The target is a peptidoglycan-binding protein from Cytophagales.

Target sequence: MDLESKYKPVLDLARDHVQDLKVEEERDVLKITGKATEENKQRLWDEYKKIDPNMRDGDIIINIESSNYDEVYEVQPGDSLSKIGEKYGVSWKTIYELNKETIDNPDVIFPGQKIQIPKKD

Starting minibinder sequence: SEESEELKRQIEKIEDRIKQLHLQLMAAQERNDKKQVKEIAEELIKVNRELRAVEEKLQEVQAEEAAQQ

Predicted starting complex, target first:
Amino acid sequence: MDLESKYKPVLDLARDHVQDLKVEEERDVLKITGKATEENKQRLWDEYKKIDPNMRDGDIIINIESSNYDEVYEVQPGDSLSKIGEKYGVSWKTIYELNKETIDNPDVIFPGQKIQIPKKD
Amino acid sequence: SEESEELKRQIEKIEDRIKQLHLQLMAAQERNDKKQVKEIAEELIKVNRELRAVEEKLQEVQAEEAAQQ
């Protein structure tokens, strides 16, 4: 069974919740890298443990950095950072600062774009 | 056979090391120790290759033993 088929539940979760996701296969090891919330990082580890409960299989590496955001929001038609900020009770400026790696211009976002939403304060 | 049993012992030791490396990887990620994460990931790749090589050798030995019976 190929690694993508074996670890499909982990990869499906990663595609939905991991920012800057990279999936590579190196010398028969599946490498998953990116950024996610602690909650979603734990979800990835939990899915892996369902497949390999004793963690004795060496064919996967989950290397996910923690991020400061609670949620990933998918941009809808007509959205702006200001409107999204109002929706989540956070400043658009804080959303922009959290997402500077993927948003060049805070006035320009596109439907389907995934934006990290910071913790409320 | 003695060869088959030795290979099985090697596999168990390698699998134990893999488990420990996964646990160390989780801990290094919790500490945000990027240098350790990279080092552990590279070690996992190497140890996985070693495991596959020993497993292949065990398959060969067991097939030879079965053919002699």

All structures and binding effects described here are computational predictions, not measurements.

The replacement E15L probably leaves the binder holding the target less tightly than does the parent, meaning the best design so far, and it is not kept. Glu15, in the binder's first helix, lies against target Arg56 and forms a salt bridge with it. Leucine offers neither charge nor hydrogen bonding, which may explain the loss, although the mutant cannot be placed reliably on the target.

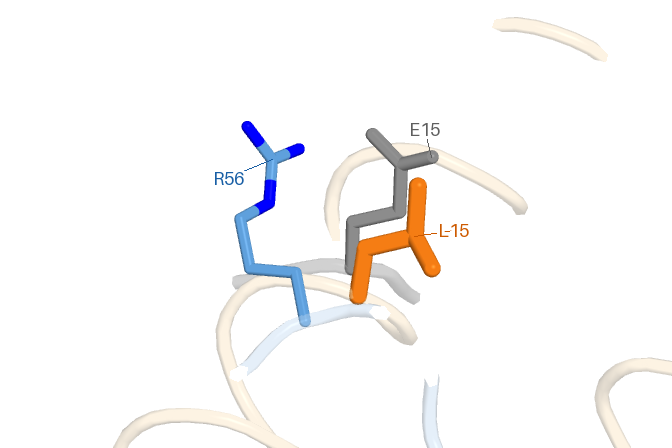
E15L beside target Arg56, with the old side chain in gray, the new one in orange and the target in blue. Dashes in these pictures mark polar contacts in a single prediction; the text goes by what most predictions agree on, which may be fewer bonds.

The N48H mutant is dropped, as it is predicted to bind worse. Asn48, in the binder's second helix, rests on target Val29 and Gly58. The larger histidine ring may fit poorly so near the target backbone, but the modelled complex is too uncertain to show its contacts.

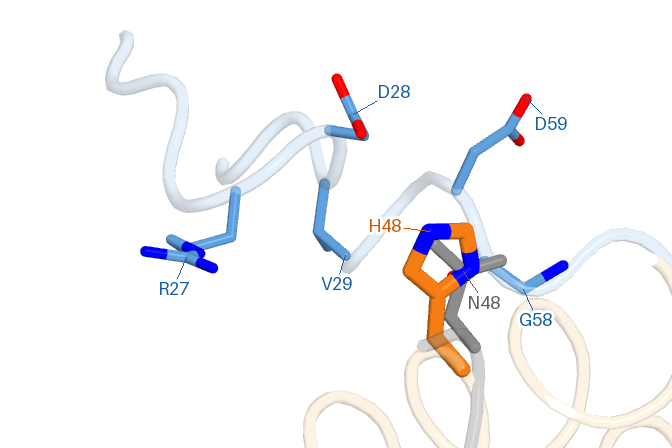
N48H with target Arg27, Asp28, Val29, Gly58 and Asp59.

Predicted binding after D16E is on par with that of the parent, which is retained. Either acid at this first-helix position makes a salt bridge with target Arg56, so the pairing appears to tolerate an extra methylene group.

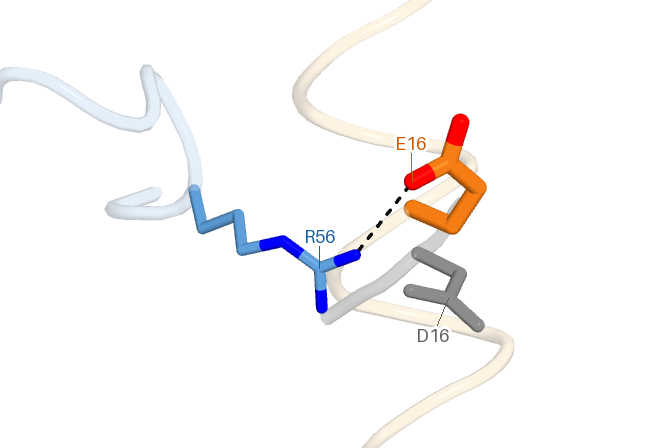
D16E beside target Arg56.

The computed effect of M26A on binding is detrimental, and methionine stays. In the binder's first helix, Met26 lies against target Trp45, a natural match of a flexible, sulfur-containing chain with an aromatic ring. Alanine is presumably too short to cover that ring, though no dependable binding mode emerges for the mutant.

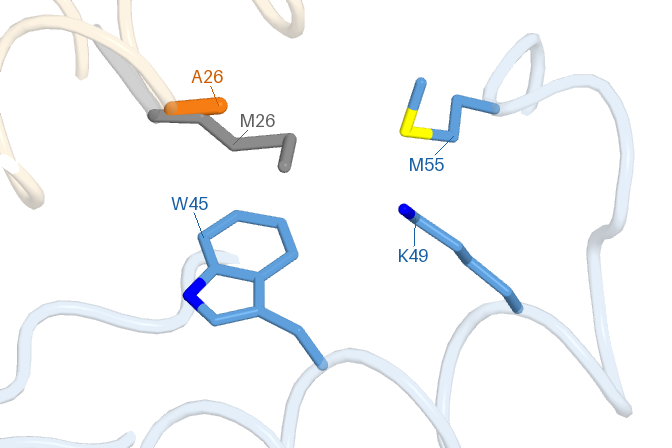
M26A, superimposed on the parent's pose, with target Trp45, Lys49 and Met55.

The A41E mutant is expected to bind more tightly, and it becomes the parent. Ala41, in the binder's second helix, touches only target Ile61. Glutamate keeps that contact while reaching target Lys31 for a salt bridge and target Asn63 for a hydrogen bond. Engaging these polar neighbors apparently outweighs the loss of a hydrogen bond between binder Gln29 and target Trp45.

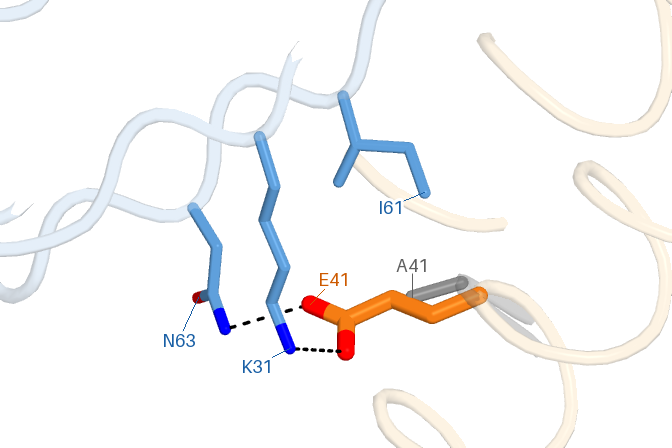
A41E with target Lys31, Ile61 and Asn63.

The next replacement is Q29I, and the predicted hold on the target is far tighter, so it is carried forward with A41E. In the parent, Gln29 of the first helix hydrogen-bonds to target Asn63 and to the backbone of target Ile62. Isoleucine gives up these bonds and settles against target Asn63 and Glu65. A plausible reading is that the amide gains little by trading water for protein partners, whereas a branched hydrocarbon profits from covering the strand. Even polar target residues offer carbon atoms for packing.

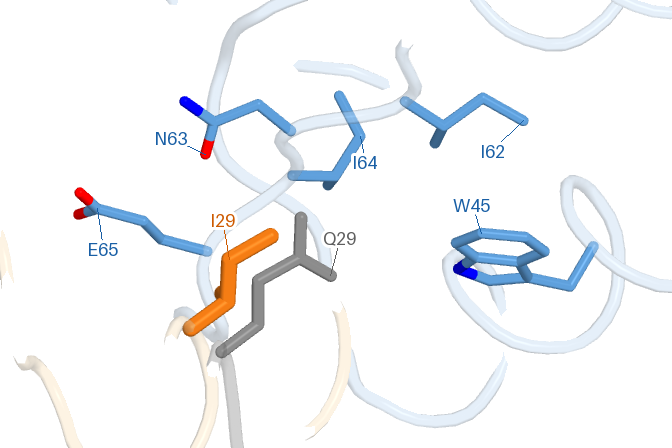
Q29I with target Trp45 and the strand from Ile62 to Glu65.

In the predictions, R31N leaves the binder holding the target far less tightly, and it is rejected. Neither arginine nor asparagine at this first-helix position makes a lasting contact with the target, yet the mutant docks differently. Direct contacts do not explain the result; an effect on the binder's own shape is one possibility.

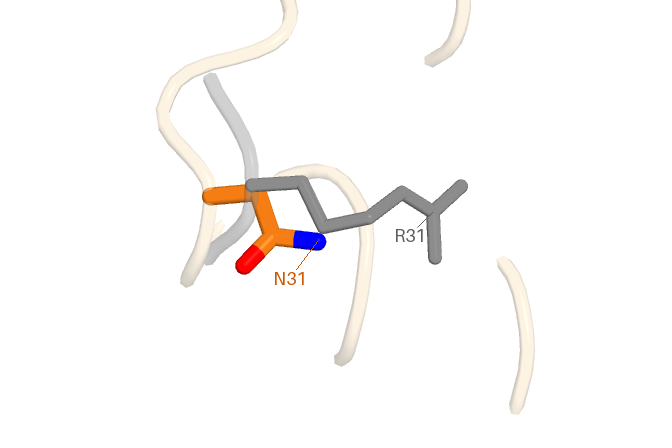
R31N, with the parent superimposed on the mutant's pose and no target residue near enough to draw.

The E15R mutant is another to drop, with weaker modelled binding. Binder Arg15 forms a salt bridge with target Asp57 and a hydrogen bond to the backbone of target Arg56, but it puts a positive charge against Arg56, where glutamate supplied a negative one. Binder His22 also loses its hydrogen bonds to target Tyr48 and the Asp57 backbone, and binder Glu12 loses a backbone hydrogen bond with target Arg56. The repulsion and these losses seem to cost more than the new bonds return.

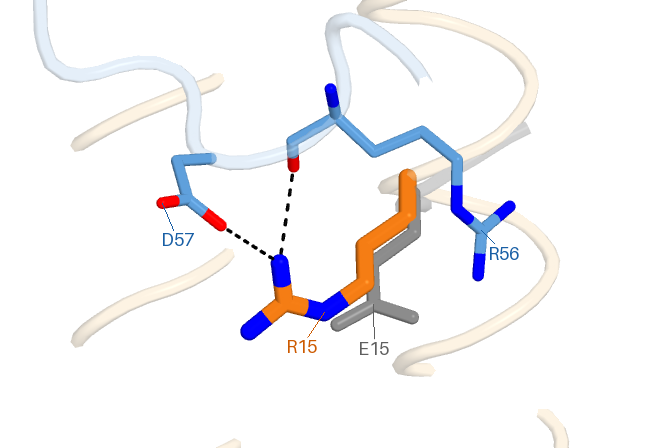
E15R with target Arg56 and Asp57.

After K46E, computed binding matches that of the parent, which stays unchanged. This second-helix position has no persistent target contact with either charge. A backbone hydrogen bond between binder Lys19 and target Met55 disappears at no evident cost.

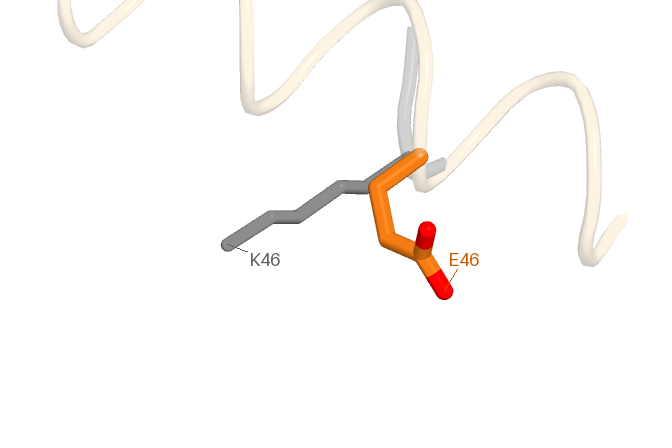
K46E, with no target residue near enough to draw.

The predicted effect of E12N is neutral, and it is not adopted. Glu12, in the binder's first helix, makes a backbone hydrogen bond with target Arg56, and asparagine bonds to the same residue. The exchange appears to be an even one.

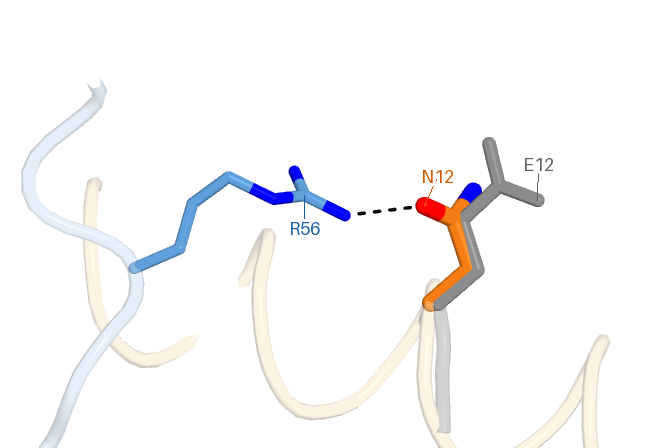
E12N beside target Arg56.

The N48T mutant is expected to bind far less tightly than the parent and is discarded. Threonine preserves the packing on target Val29 and Gly58 and adds a hydrogen bond to the Gly58 backbone. Nearby, binder Arg49 comes to rest on target Arg27, and binder Arg52 trades its salt bridge with target Asp59 for a bond to the Asp57 backbone. In the other helix, binder Lys19 and His22 lose their bonds to the backbones of target Met55 and Asp57, respectively. The branched threonine may shift how both helices meet the target loop. Taken with N48H, this suggests a site that is sensitive to side-chain shape.

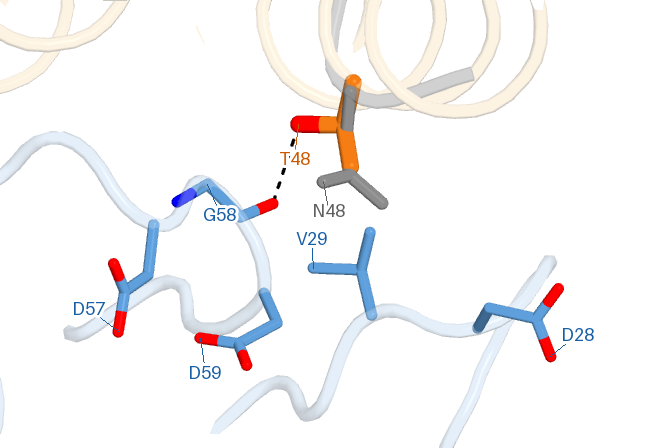
N48T with target Asp28, Val29, Asp57, Gly58 and Asp59.

With the replacement R52T, the modelled hold is looser, so arginine remains. From the binder's second helix, Arg52 forms salt bridges with target Asp57 and Asp59. The short, neutral threonine has no stable target partner, and the backbone hydrogen bond between binder Glu12 and target Arg56 is also lost. Removing a countercharge from the acidic loop is the likely cause.

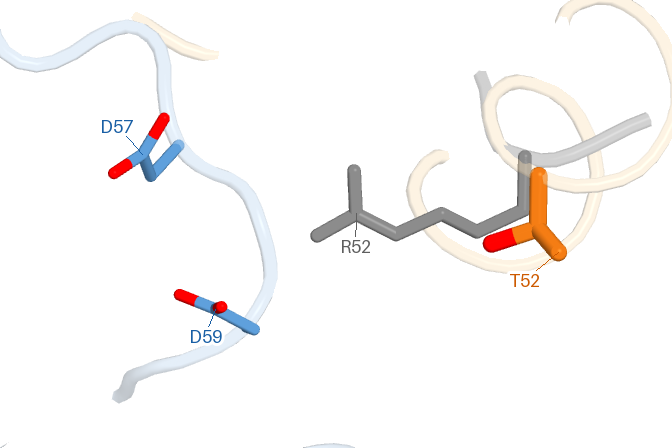
R52T with target Asp57 and Asp59.

Made together, E15Q, H22K and K46E are predicted to leave the binder holding the target more tightly, and all three pass into the new parent. Binder Gln15 still lies against target Arg56, with a hydrogen bond in place of the salt bridge. Like histidine before it, binder Lys22 touches target Met55 and bonds to target Tyr48 and the Asp57 backbone. It also gains a salt bridge with target Asp52 and exchanges packing on target Ile60 for a bond to that residue's backbone. Binder Glu46 has no steady partner on the target, and the backbone bonds from binder Glu12 and Lys19 are lost.

Lysine's flexible chain and charged tip look well suited to this oxygen-rich site, and K46E alone was neutral. However, neither E15Q nor H22K is tested separately, so the gain belongs to the combination.

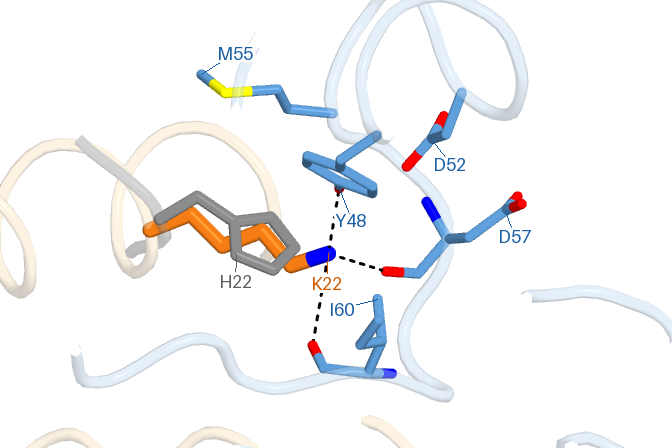
H22K with target Tyr48, Asp52, Met55, Asp57 and Ile60.

The mutant combining I29T, E41Y and I45M is dropped, with far worse predicted binding. In the parent, Ile29 covers target Asn63 and Glu65, Glu41 engages target Lys31, Ile61 and Asn63, and Ile45 of the second helix rests on target Glu26, Arg27 and Val29. The mutant has no trustworthy docked arrangement. Threonine offers less nonpolar surface, tyrosine lacks the negative charge and methionine has a different shape, but the damage cannot be assigned to any one of them.

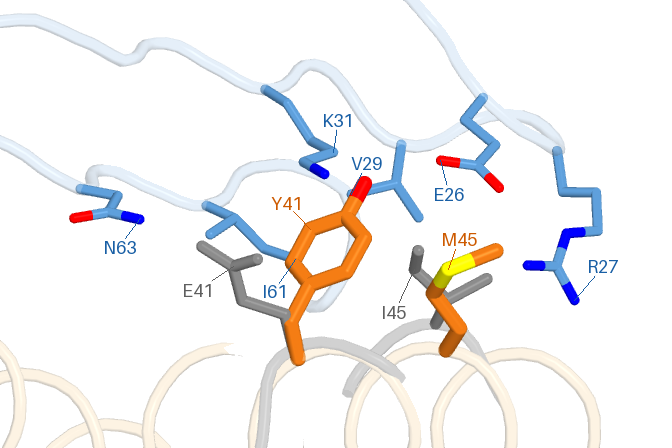
I45M and E41Y, superimposed on the parent's pose, with target Glu26, Arg27, Val29, Lys31, Ile61 and Asn63.

Modelled binding after K19V is level with that of the parent, so lysine stays. In the binder's first helix, Lys19 leans on target Met55, whereas valine leans on target Arg56. Binder Lys22 loses its bond to the backbone of target Ile60 without an apparent penalty.

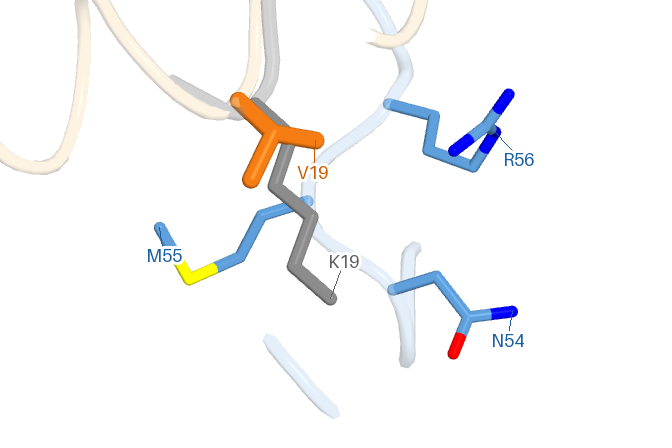
K19V with target Asn54, Met55 and Arg56.

The computed effect of I18V is neutral, and the parent stands. Both side chains at this first-helix position contact target Arg56 and Gly58, suggesting that the extra carbon of isoleucine contributes little.

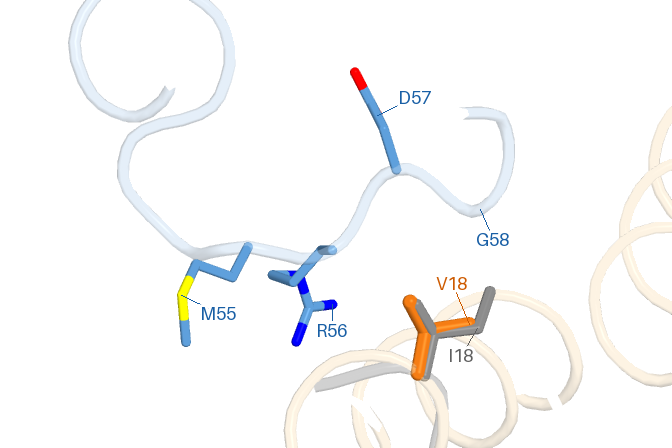
I18V with the target loop from Met55 to Gly58.

The E60A mutant is expected to bind about as well as the parent and is not taken forward. Neither residue at this second-helix position engages the target consistently, which fits the lack of change.

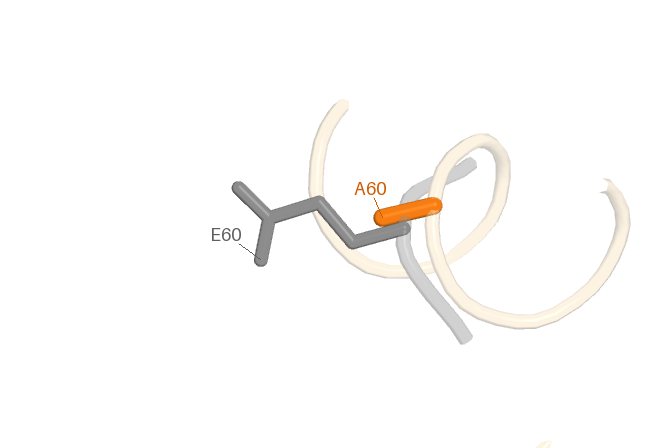
E60A, with no target residue within drawing range.

With L23F, the predicted hold is neither tighter nor looser, and leucine is retained. Both residues lie against target Met55 from the binder's first helix. The larger ring finds no new partner, and binder Lys22 loses its bond to the backbone of target Ile60.

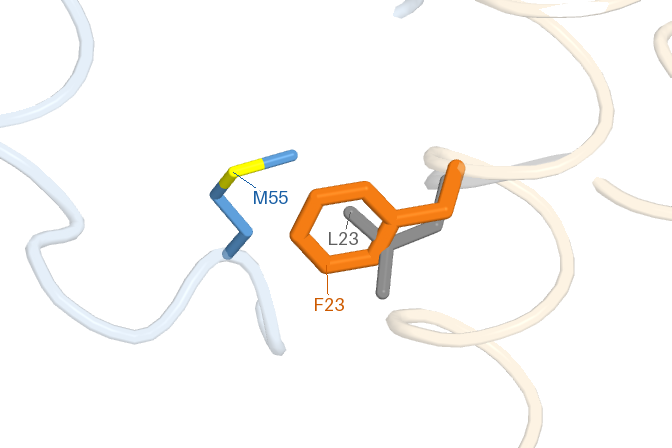
L23F beside target Met55.

The replacement N32G is predicted to leave binding just as tight, and the parent is unchanged. The position lies in the loop between the binder's helices, where neither asparagine nor glycine maintains contact with the target.

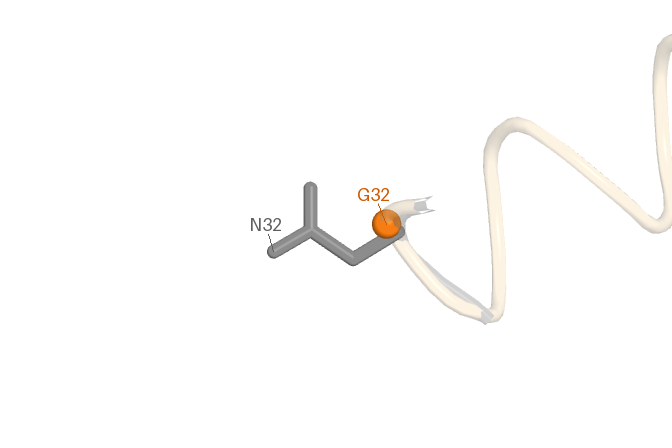
N32G, with no target residue close enough to show.

The best design overall is therefore the parent carrying E15Q, H22K, Q29I, A41E and K46E. It is predicted to bind far better than the starting design, and its interface is modelled with confidence.

Final sequence: SEESEELKRQIEKIQDRIKQLKLQLMAAIERNDKKQVKEIEEELIEVNRELRAVEEKLQEVQAEEAAQQ

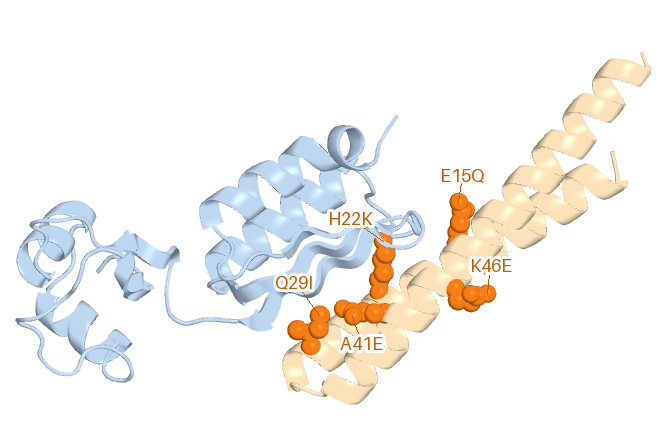
The final complex, with the target in pale blue, the binder in pale orange and side chains that differ from the start as orange spheres.

Against this target, the predictions favor nonpolar packing combined with well-placed charges. Along the target's strands, they favor a branched hydrophobic residue at binder position 29, over target Asn63 and Glu65, and a glutamate at position 41 that reaches target Lys31 and Asn63. Binder Met26 supplies a long nonpolar chain for target Trp45. Binder Leu44 and Ile45 cover target Ile61 and Val29, respectively, though neither is tested alone.

Around the target loop from Asp52 to Asp59, the favored binder has lysine at position 22 together with glutamine at 15, a pair supported only in combination, and keeps asparagine at 48. Arginine is preferred to threonine at binder position 52, although its salt bridges are not among the final design's contacts. Binder positions 12, 16, 18, 19 and 23 tolerate the replacements tried, as do 32, 46 and 60 outside the interface.

The predictions disfavor leucine or arginine at binder position 15, alanine at 26, histidine or threonine at 48, and the combination of I29T, E41Y and I45M. They also strongly disfavor R31N, so a position without a target contact cannot be assumed free to change.